Student: The target is phosphohistidine phosphatase from Gammaproteobacteria.

Target sequence: MLTQPGNRRKLLLIRHAKSSWKFPQLHDHDRPLNRRGERDSLTMARHLAEQDEALDVIFSSTAIRALDFAQLLSEFSGVSLVPDLSFYTFDADELLELLRNLPDSALRVAIVGHNPAITRVVNQLTRAALTNVPTAGIVAIDCMMESWGEIGESAENSQMAWYYTPKILRHAR

Starting nanobody sequence: QVQLQESGGGLVQPGGSLRLSCAASGSISGIRSMGWYRQPPGKQREWVATITNRGITFYADSVKGRFAISRDNAKNTVYLQMNDLKPEDTAVYYCNAAKRGSQSWGQGTQVTVSS

Computed backbone of the complex, before any changes:
Amino acid sequence: MLTQPGNRRKLLLIRHAKSSWKFPQLHDHDRPLNRRGERDSLTMARHLAEQDEALDVIFSSTAIRALDFAQLLSEFSGVSLVPDLSFYTFDADELLELLRNLPDSALRVAIVGHNPAITRVVNQLTRAALTNVPTAGIVAIDCMMESWGEIGESAENSQMAWYYTPKILRHAR
Amino acid sequence: QVQLQESGGGLVQPGGSLRLSCAASGSISGIRSMGWYRQPPGKQREWVATITNRGITFYADSVKGRFAISRDNAKNTVYLQMNDLKPEDTAVYYCNAAKRGSQSWGQGTQVTVSS
Repeated sequence: MLTQPGNRRKLLLIRHAKSSWKFPQLHDHDRPLNRRGERDSLTMARHLAEQDEALDVIFSSTAIRALDFAQLLSEFSGVSLVPDLSFYTFDADELLELLRNLPDSALRVAIVGHNPAITRVVNQLTRAALTNVPTAGIVAIDCMMESWGEIGESAENSQMAWYYTPKILRHAR
Repeated sequence: QVQLQESGGGLVQPGGSLRLSCAASGSISGIRSMGWYRQPPGKQREWVATITNRGITFYADSVKGRFAISRDNAKNTVYLQMNDLKPEDTAVYYCNAAKRGSQSWGQGTQVTVSS
């Protein structure tokens, strides 16, 4: 079945889960999740699976705190995980350029990455004025574009569809 | 439970080709993607290629342009065509299938590229 909306895309921007600072000898890339990060990862992975967004792929930073969360997102949703060192970036312009180079055949894509890049790109695409996407937060963005290459060209071709965090889910229960 | 059976590994000279197969059986309804990982000697397992249930393919940079993943839905089988093989491609290759809430792995098939 061909999707009718070749110009309707979905982008999920996801911040890695909370990491530990108990191992100062580790490089930043290698810092593991802490216990809260492990619990939040399970909570958010279940929630994403319940949304049933029909994602084509999850791309993730290779940083351990991102990749371990992305693995759970992948397992619960049954969606392929593609680790990619390029997404280990804190720079919003770099992240935006990576988004523009996403394969156009993938219409529904999730990215697990880092602040401040995640928060700044969310604000640029949705005009949401968020001060911070917290760890394990997931922002879903509807993108009206025929190619990922159009992303960020106009704030009017993308808008927030939903936004959940571990804190929001605890209060909704 | 999904059972996965890999085949097609072997010894090949640099520049040669191999085709790996992965047949899926059991509870195969709901598989959303299948793919290949590899574990080179003394290294961690690394992702190689994925094909989704919609036929979208993804490749690691190290194999892009040389490897091609495909699927035969009638046989519930995924293939990895490996061309222009290099000694660095030497590894145990594992098939993976993902469905909501679970992942399944094959036993692995050895690929050795020897000069």

Tutor: All structures and effects on binding discussed here are computed predictions, not laboratory measurements.

Student: What happens when the binder takes Phe58 to Tyr, Arg100 to Phe and Gly101 to Ser?

Tutor: The mutant ranks lower, so the starting design stays as the parent, the one we build on. Neither can be placed reliably on the target, so contacts cannot explain the difference.

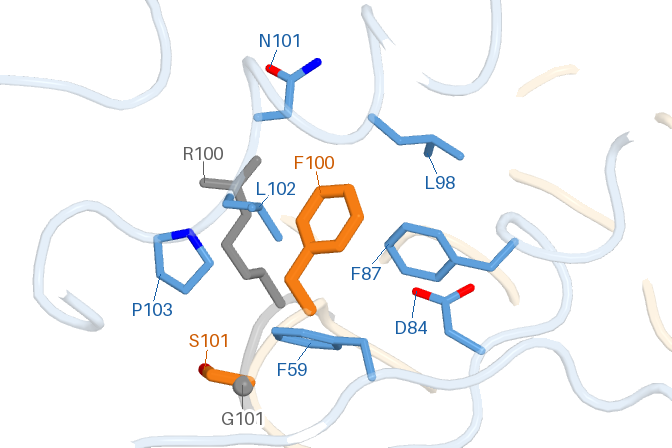
Arg100 to Phe and Gly101 to Ser near target Phe59, Phe87 and Leu98, with the old binder laid onto the new pose; old side chains are gray, new ones orange and target residues blue. These views use one predicted model apiece and draw its polar contacts as dashes; a bond that most other predictions lack is treated as absent in the text.

Student: And Ser33 to Thr, Thr50 to Asn and Gly101 to Trp?

Tutor: This mutant is expected to be a far stronger binder and becomes the parent. It has a defined interface: binder Thr33 hydrogen-bonds to the backbone of target Gly78, binder Asn50 hydrogen-bonds to target Ser80, and both rest against that serine. In CDR3, Trp101 lies against target Arg46, Ala49, Glu50 and Phe76, making a backbone-to-backbone hydrogen bond with the last. Its broad ring plausibly covers helical surface that glycine cannot, though the three mutations share the credit.

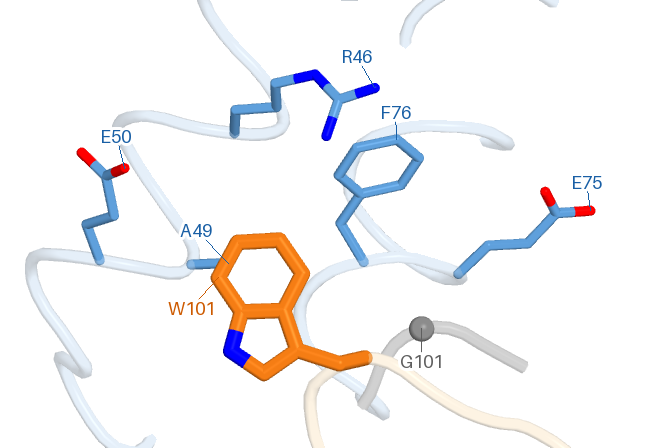
Gly101 to Trp, with target Arg46, Ala49, Glu50 and Phe76.

Student: What about Arg32 to Lys, Thr52 to Asn and Phe58 to Tyr?

Tutor: They come out far behind in the prediction, with no dependable binding position. In the parent, Arg32 forms a salt bridge with target Asp52 and a hydrogen bond to the backbone of target Ser77, while binder Phe58 touches target Val57, Ser80 and Val82. Lysine keeps the charge but lacks arginine's branched set of hydrogen-bond donors, and tyrosine adds a hydroxyl near hydrophobic valines. Either could hurt, as could the binder's new Asn52.

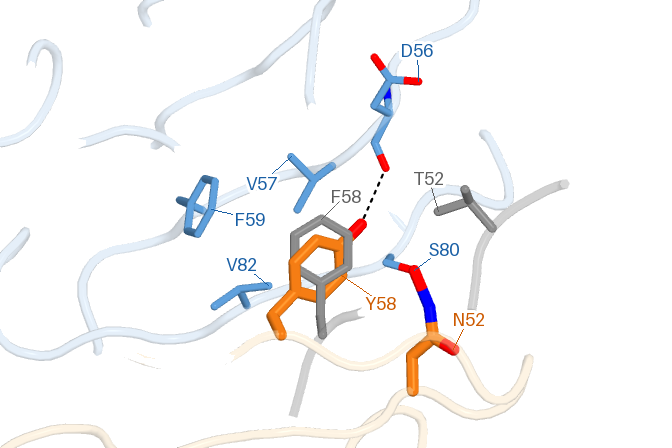
Phe58 to Tyr and Thr52 to Asn, with target Asp56, Val57, Ser80 and Val82.

Student: How does Ile56 to Val fare alone?

Tutor: It is predicted to bind more weakly. Ile56, in CDR2, leans on target Asp56, whereas valine, a carbon shorter, only grazes target Ser105 and Ala106. Binder Arg54 gains a hydrogen bond to the backbone of target Ala54, but that apparently fails to repay the lost packing.

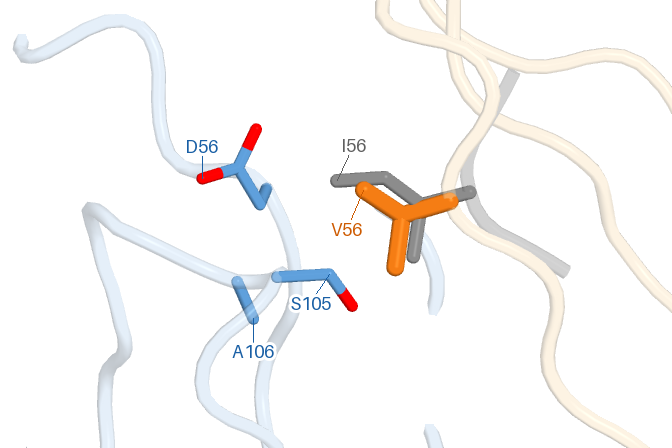
Ile56 to Val, with target Asp56, Ser105 and Ala106.

Student: What do Thr33 to Gln and Arg54 to His do?

Tutor: The pair is predicted to be strongly deleterious, leaving the binder's placement uncertain. The parent's Arg54 makes a salt bridge with target Asp56, which a shorter, mostly neutral histidine would struggle to keep. Glutamine may also be too long for threonine's place beside target Gly78 and Ser80.

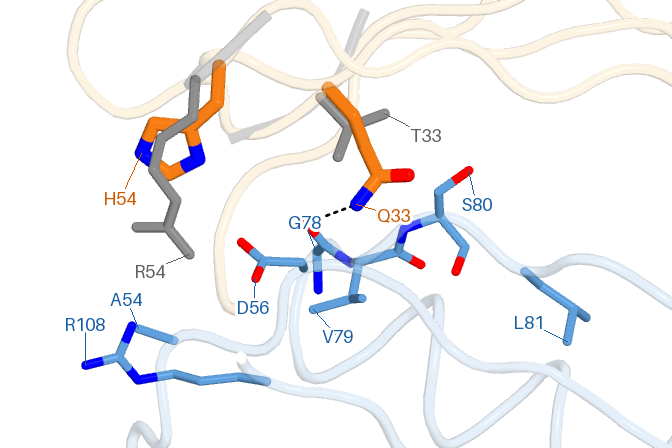
Thr33 to Gln and Arg54 to His, with target Asp56, Gly78 and Ser80.

Student: Suppose we combine Thr33 to Ile, Phe58 to Tyr and Ala98 to Phe?

Tutor: That mutant ranks far lower and has no clear docking position. Isoleucine lacks the hydroxyl of binder Thr33, and tyrosine alters the ring facing target Val57 and Val82. Binder Ala98 sits against target Gly78, where phenylalanine may not fit. These effects cannot be separated here.

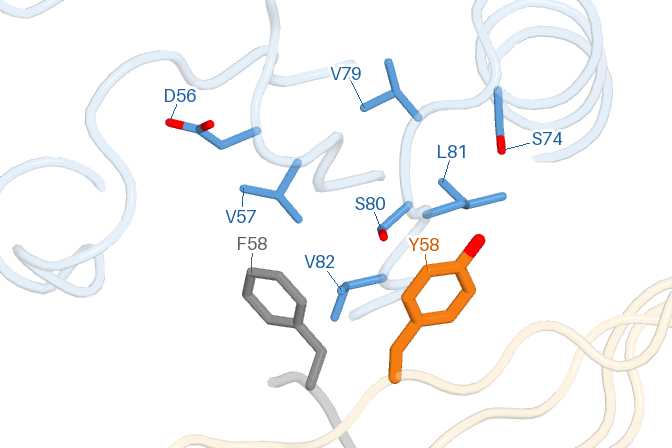
Phe58 to Tyr, with target Val57, Ser80 and Val82.

Student: And Thr52 to Lys with Phe58 to Glu?

Tutor: Binding is predicted to be much weaker, and no reliable interface emerges. Glutamate would put a charge where the parent's ring covers two target valines, probably a poor trade. Binder Thr52 only brushes target Asp56 and Ser80, but a long lysine might crowd that spot.

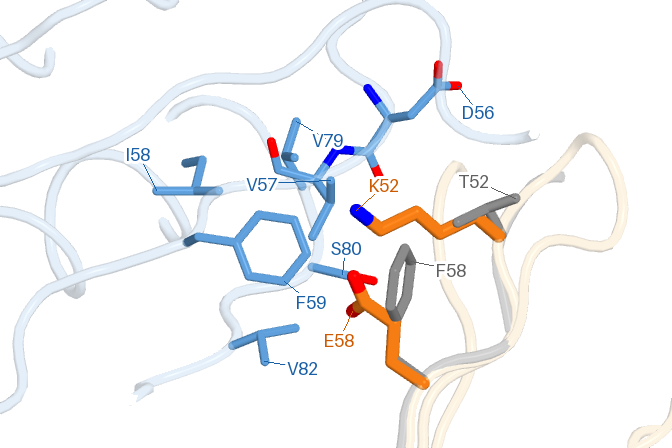
Phe58 to Glu and Thr52 to Lys, laid onto the parent's pose near target Asp56, Val57 and Val82.

Student: What follows from Arg32 to Trp and Lys99 to Tyr?

Tutor: A far weaker binder is expected, one without a settled pose. Tryptophan cannot replace the salt bridge from binder Arg32 to target Asp52. Binder Lys99 only skims target Glu75, Ser77 and Gly78, though removing a second positive charge near acidic residues may add to the cost.

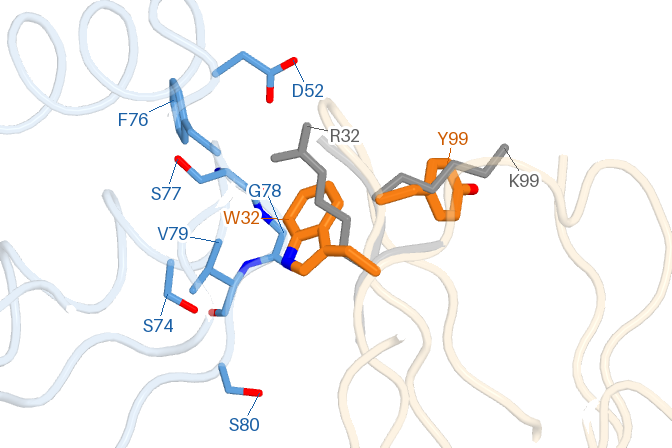
Arg32 to Trp and Lys99 to Tyr, laid onto the parent's pose near target Asp52, Ser77 and Gly78.

Student: How about Asn50 to Lys, Ile56 to Met and Gln103 to Asp?

Tutor: The prediction puts this mutant far behind and cannot place it with confidence. In the parent, these positions meet target Ser80, Asp56 and Glu75, respectively. Lysine may disrupt the hydrogen bond to the serine, and the new aspartate may repel the glutamate. Methionine's own effect is unknown.

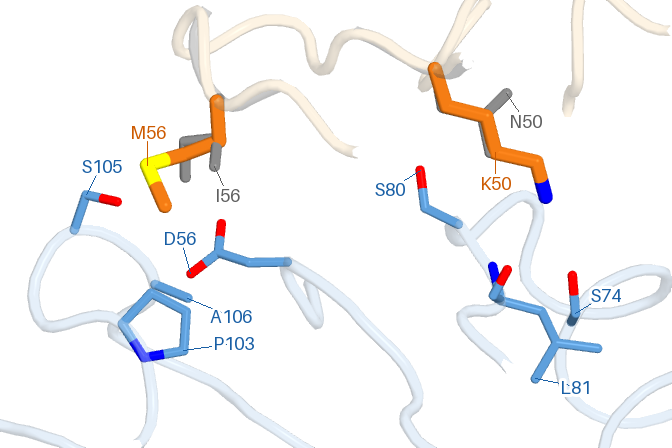
Ile56 to Met and Asn50 to Lys, laid onto the parent's pose near target Asp56, Ser80 and Ser105.

Student: What about Ile28 to Thr with Ile56 to Leu?

Tutor: This mutant is predicted to bind more tightly, and both mutations carry forward. Binder Leu56 keeps the contact with target Asp56 and also reaches target Ser105 and Ala106, while binder Phe58 loses touch with target Ser80. Leucine branches farther from the backbone than isoleucine or valine, which may suit those loops. Binder position 28 makes no lasting contact before or after, but its contribution cannot be excluded.

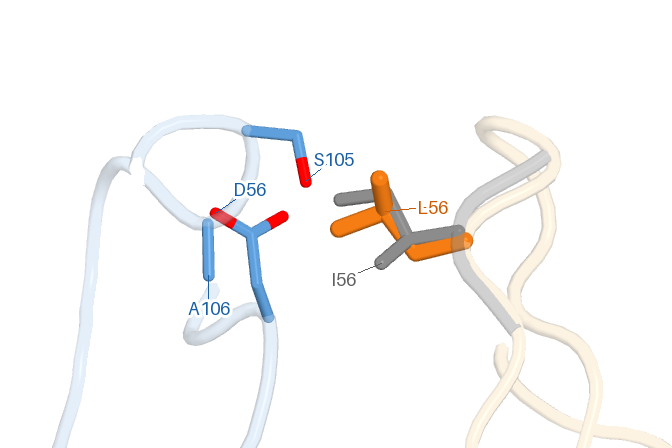
Ile56 to Leu, with target Asp56, Ser105 and Ala106.

Student: And Asn53 to Asp?

Tutor: It is predicted to be beneficial and joins the parent. Neither side chain at this CDR2 position consistently touches the target, so the contacts leave the gain unexplained.

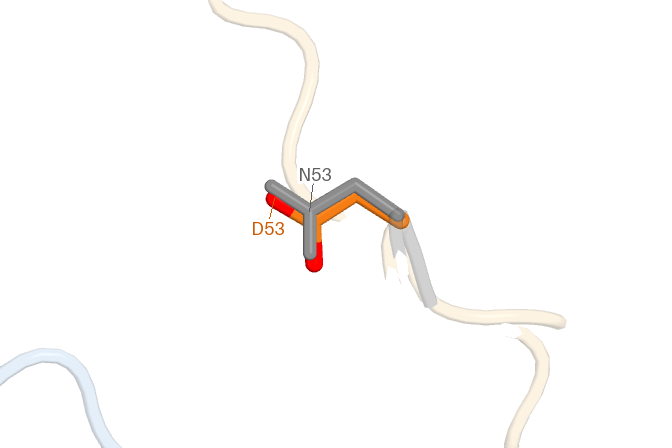
Asn53 to Asp, with no target residue near enough to be drawn.

Student: What does Phe58 to Leu do?

Tutor: It ranks far lower. Leucine still touches target Val57 and Val82, and binder Leu56 gains contact with that same Val57. However, binder Thr33 loses its hydrogen bonds to the backbone of target Gly78 and Ser80, along with its packing on the serine, and bonds to the serine's side chain instead. The aromatic ring may therefore help seat the binder so that contacts elsewhere line up.

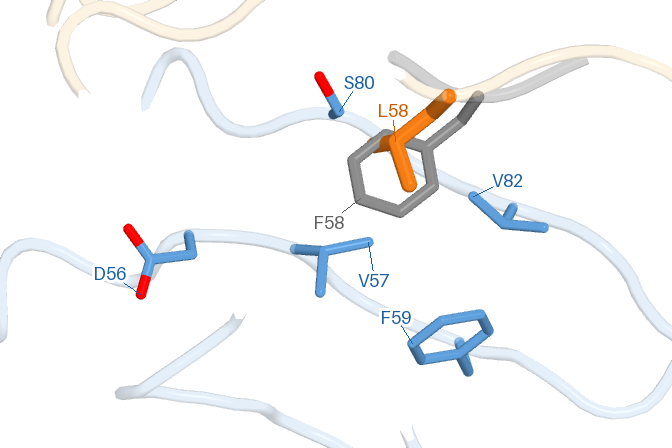
Phe58 to Leu, with target Val57, Ser80 and Val82.

Student: And Thr52 to Pro with Ala98 to Gly?

Tutor: Together they are predicted to be highly deleterious, and the pose becomes unreliable. Binder Thr52 has only light contact with target Asp56 and Ser80, but proline could distort CDR2. Glycine removes the methyl group resting on target Gly78 and may loosen CDR3.

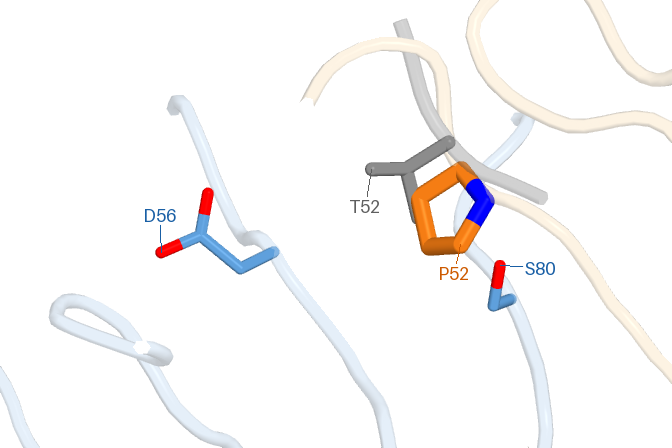
Thr52 to Pro, with target Asp56 and Ser80.

Student: What happens with Thr33 to Ile by itself?

Tutor: It comes out far behind in the prediction, lacking any trustworthy placement. The parent's Thr33 hydrogen-bonds to the backbone of target Gly78 and Ser80. Isoleucine is similarly branched but bulkier and without a hydroxyl, which suggests that this spot needs a small polar group.

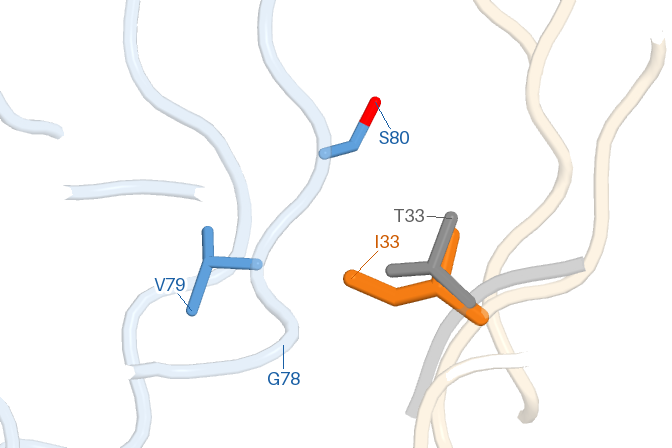
Thr33 to Ile, laid onto the parent's pose near target Gly78, Val79 and Ser80.

Student: How do Arg32 to Asn, Thr52 to Arg and Leu56 to Ile fare?

Tutor: The mutant is expected to be a much weaker binder, with no well-defined interface. Asparagine cannot form the salt bridge to target Asp52, and arginine adds bulk where threonine hardly meets the target. Isoleucine may give up leucine's reach to target Ser105 and Ala106. No single cause is isolated.

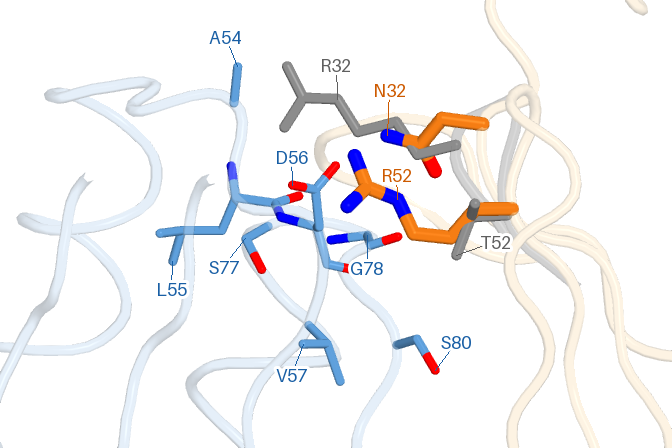
Thr52 to Arg and Arg32 to Asn, laid onto the parent's pose near target Asp56, Ser77 and Gly78.

Student: Which design ranks highest overall?

Tutor: The one carrying Ile28 to Thr, Ser33 to Thr, Thr50 to Asn, Asn53 to Asp, Ile56 to Leu and Gly101 to Trp. It has a confidently modelled interface and is predicted to bind far more tightly than the start.

Final sequence: QVQLQESGGGLVQPGGSLRLSCAASGSTSGIRTMGWYRQPPGKQREWVANITDRGLTFYADSVKGRFAISRDNAKNTVYLQMNDLKPEDTAVYYCNAAKRWSQSWGQGTQVTVSS

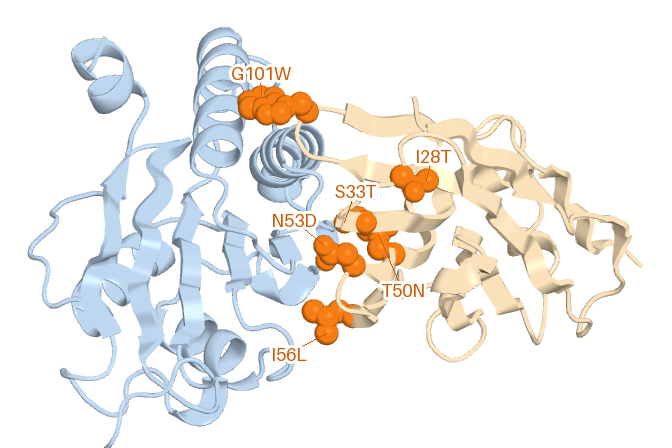
The final complex, with the target pale blue, the binder pale orange and side chains that differ from the start as orange spheres.

Student: What does this target want from a binder?

Tutor: The predictions favor compact binder residues around target Gly78 and Ser80: Thr33 and Asn50 for hydrogen bonds, and Ala98 for close packing. They favor positive charge facing the target's aspartates, with binder Arg32 and Arg100 pairing with target Asp52, and binder Arg54 with target Asp56.

Larger hydrophobic side chains complete the modelled interface. Binder Trp101 covers the target's helices, Phe58 meets target Val57 and Val82, framework Trp47 meets target Val82 and Pro83, and Leu56 spans target Asp56, Ser105 and Ala106.

The clearest things to avoid in the binder, each seen alone, are isoleucine at 33, leucine at 58 and, less severely, valine at 56. Replacing Arg32, Thr52, Arg54 or Ala98, or making position 58 more polar, also looks unfavorable, though that evidence comes only from combined mutations.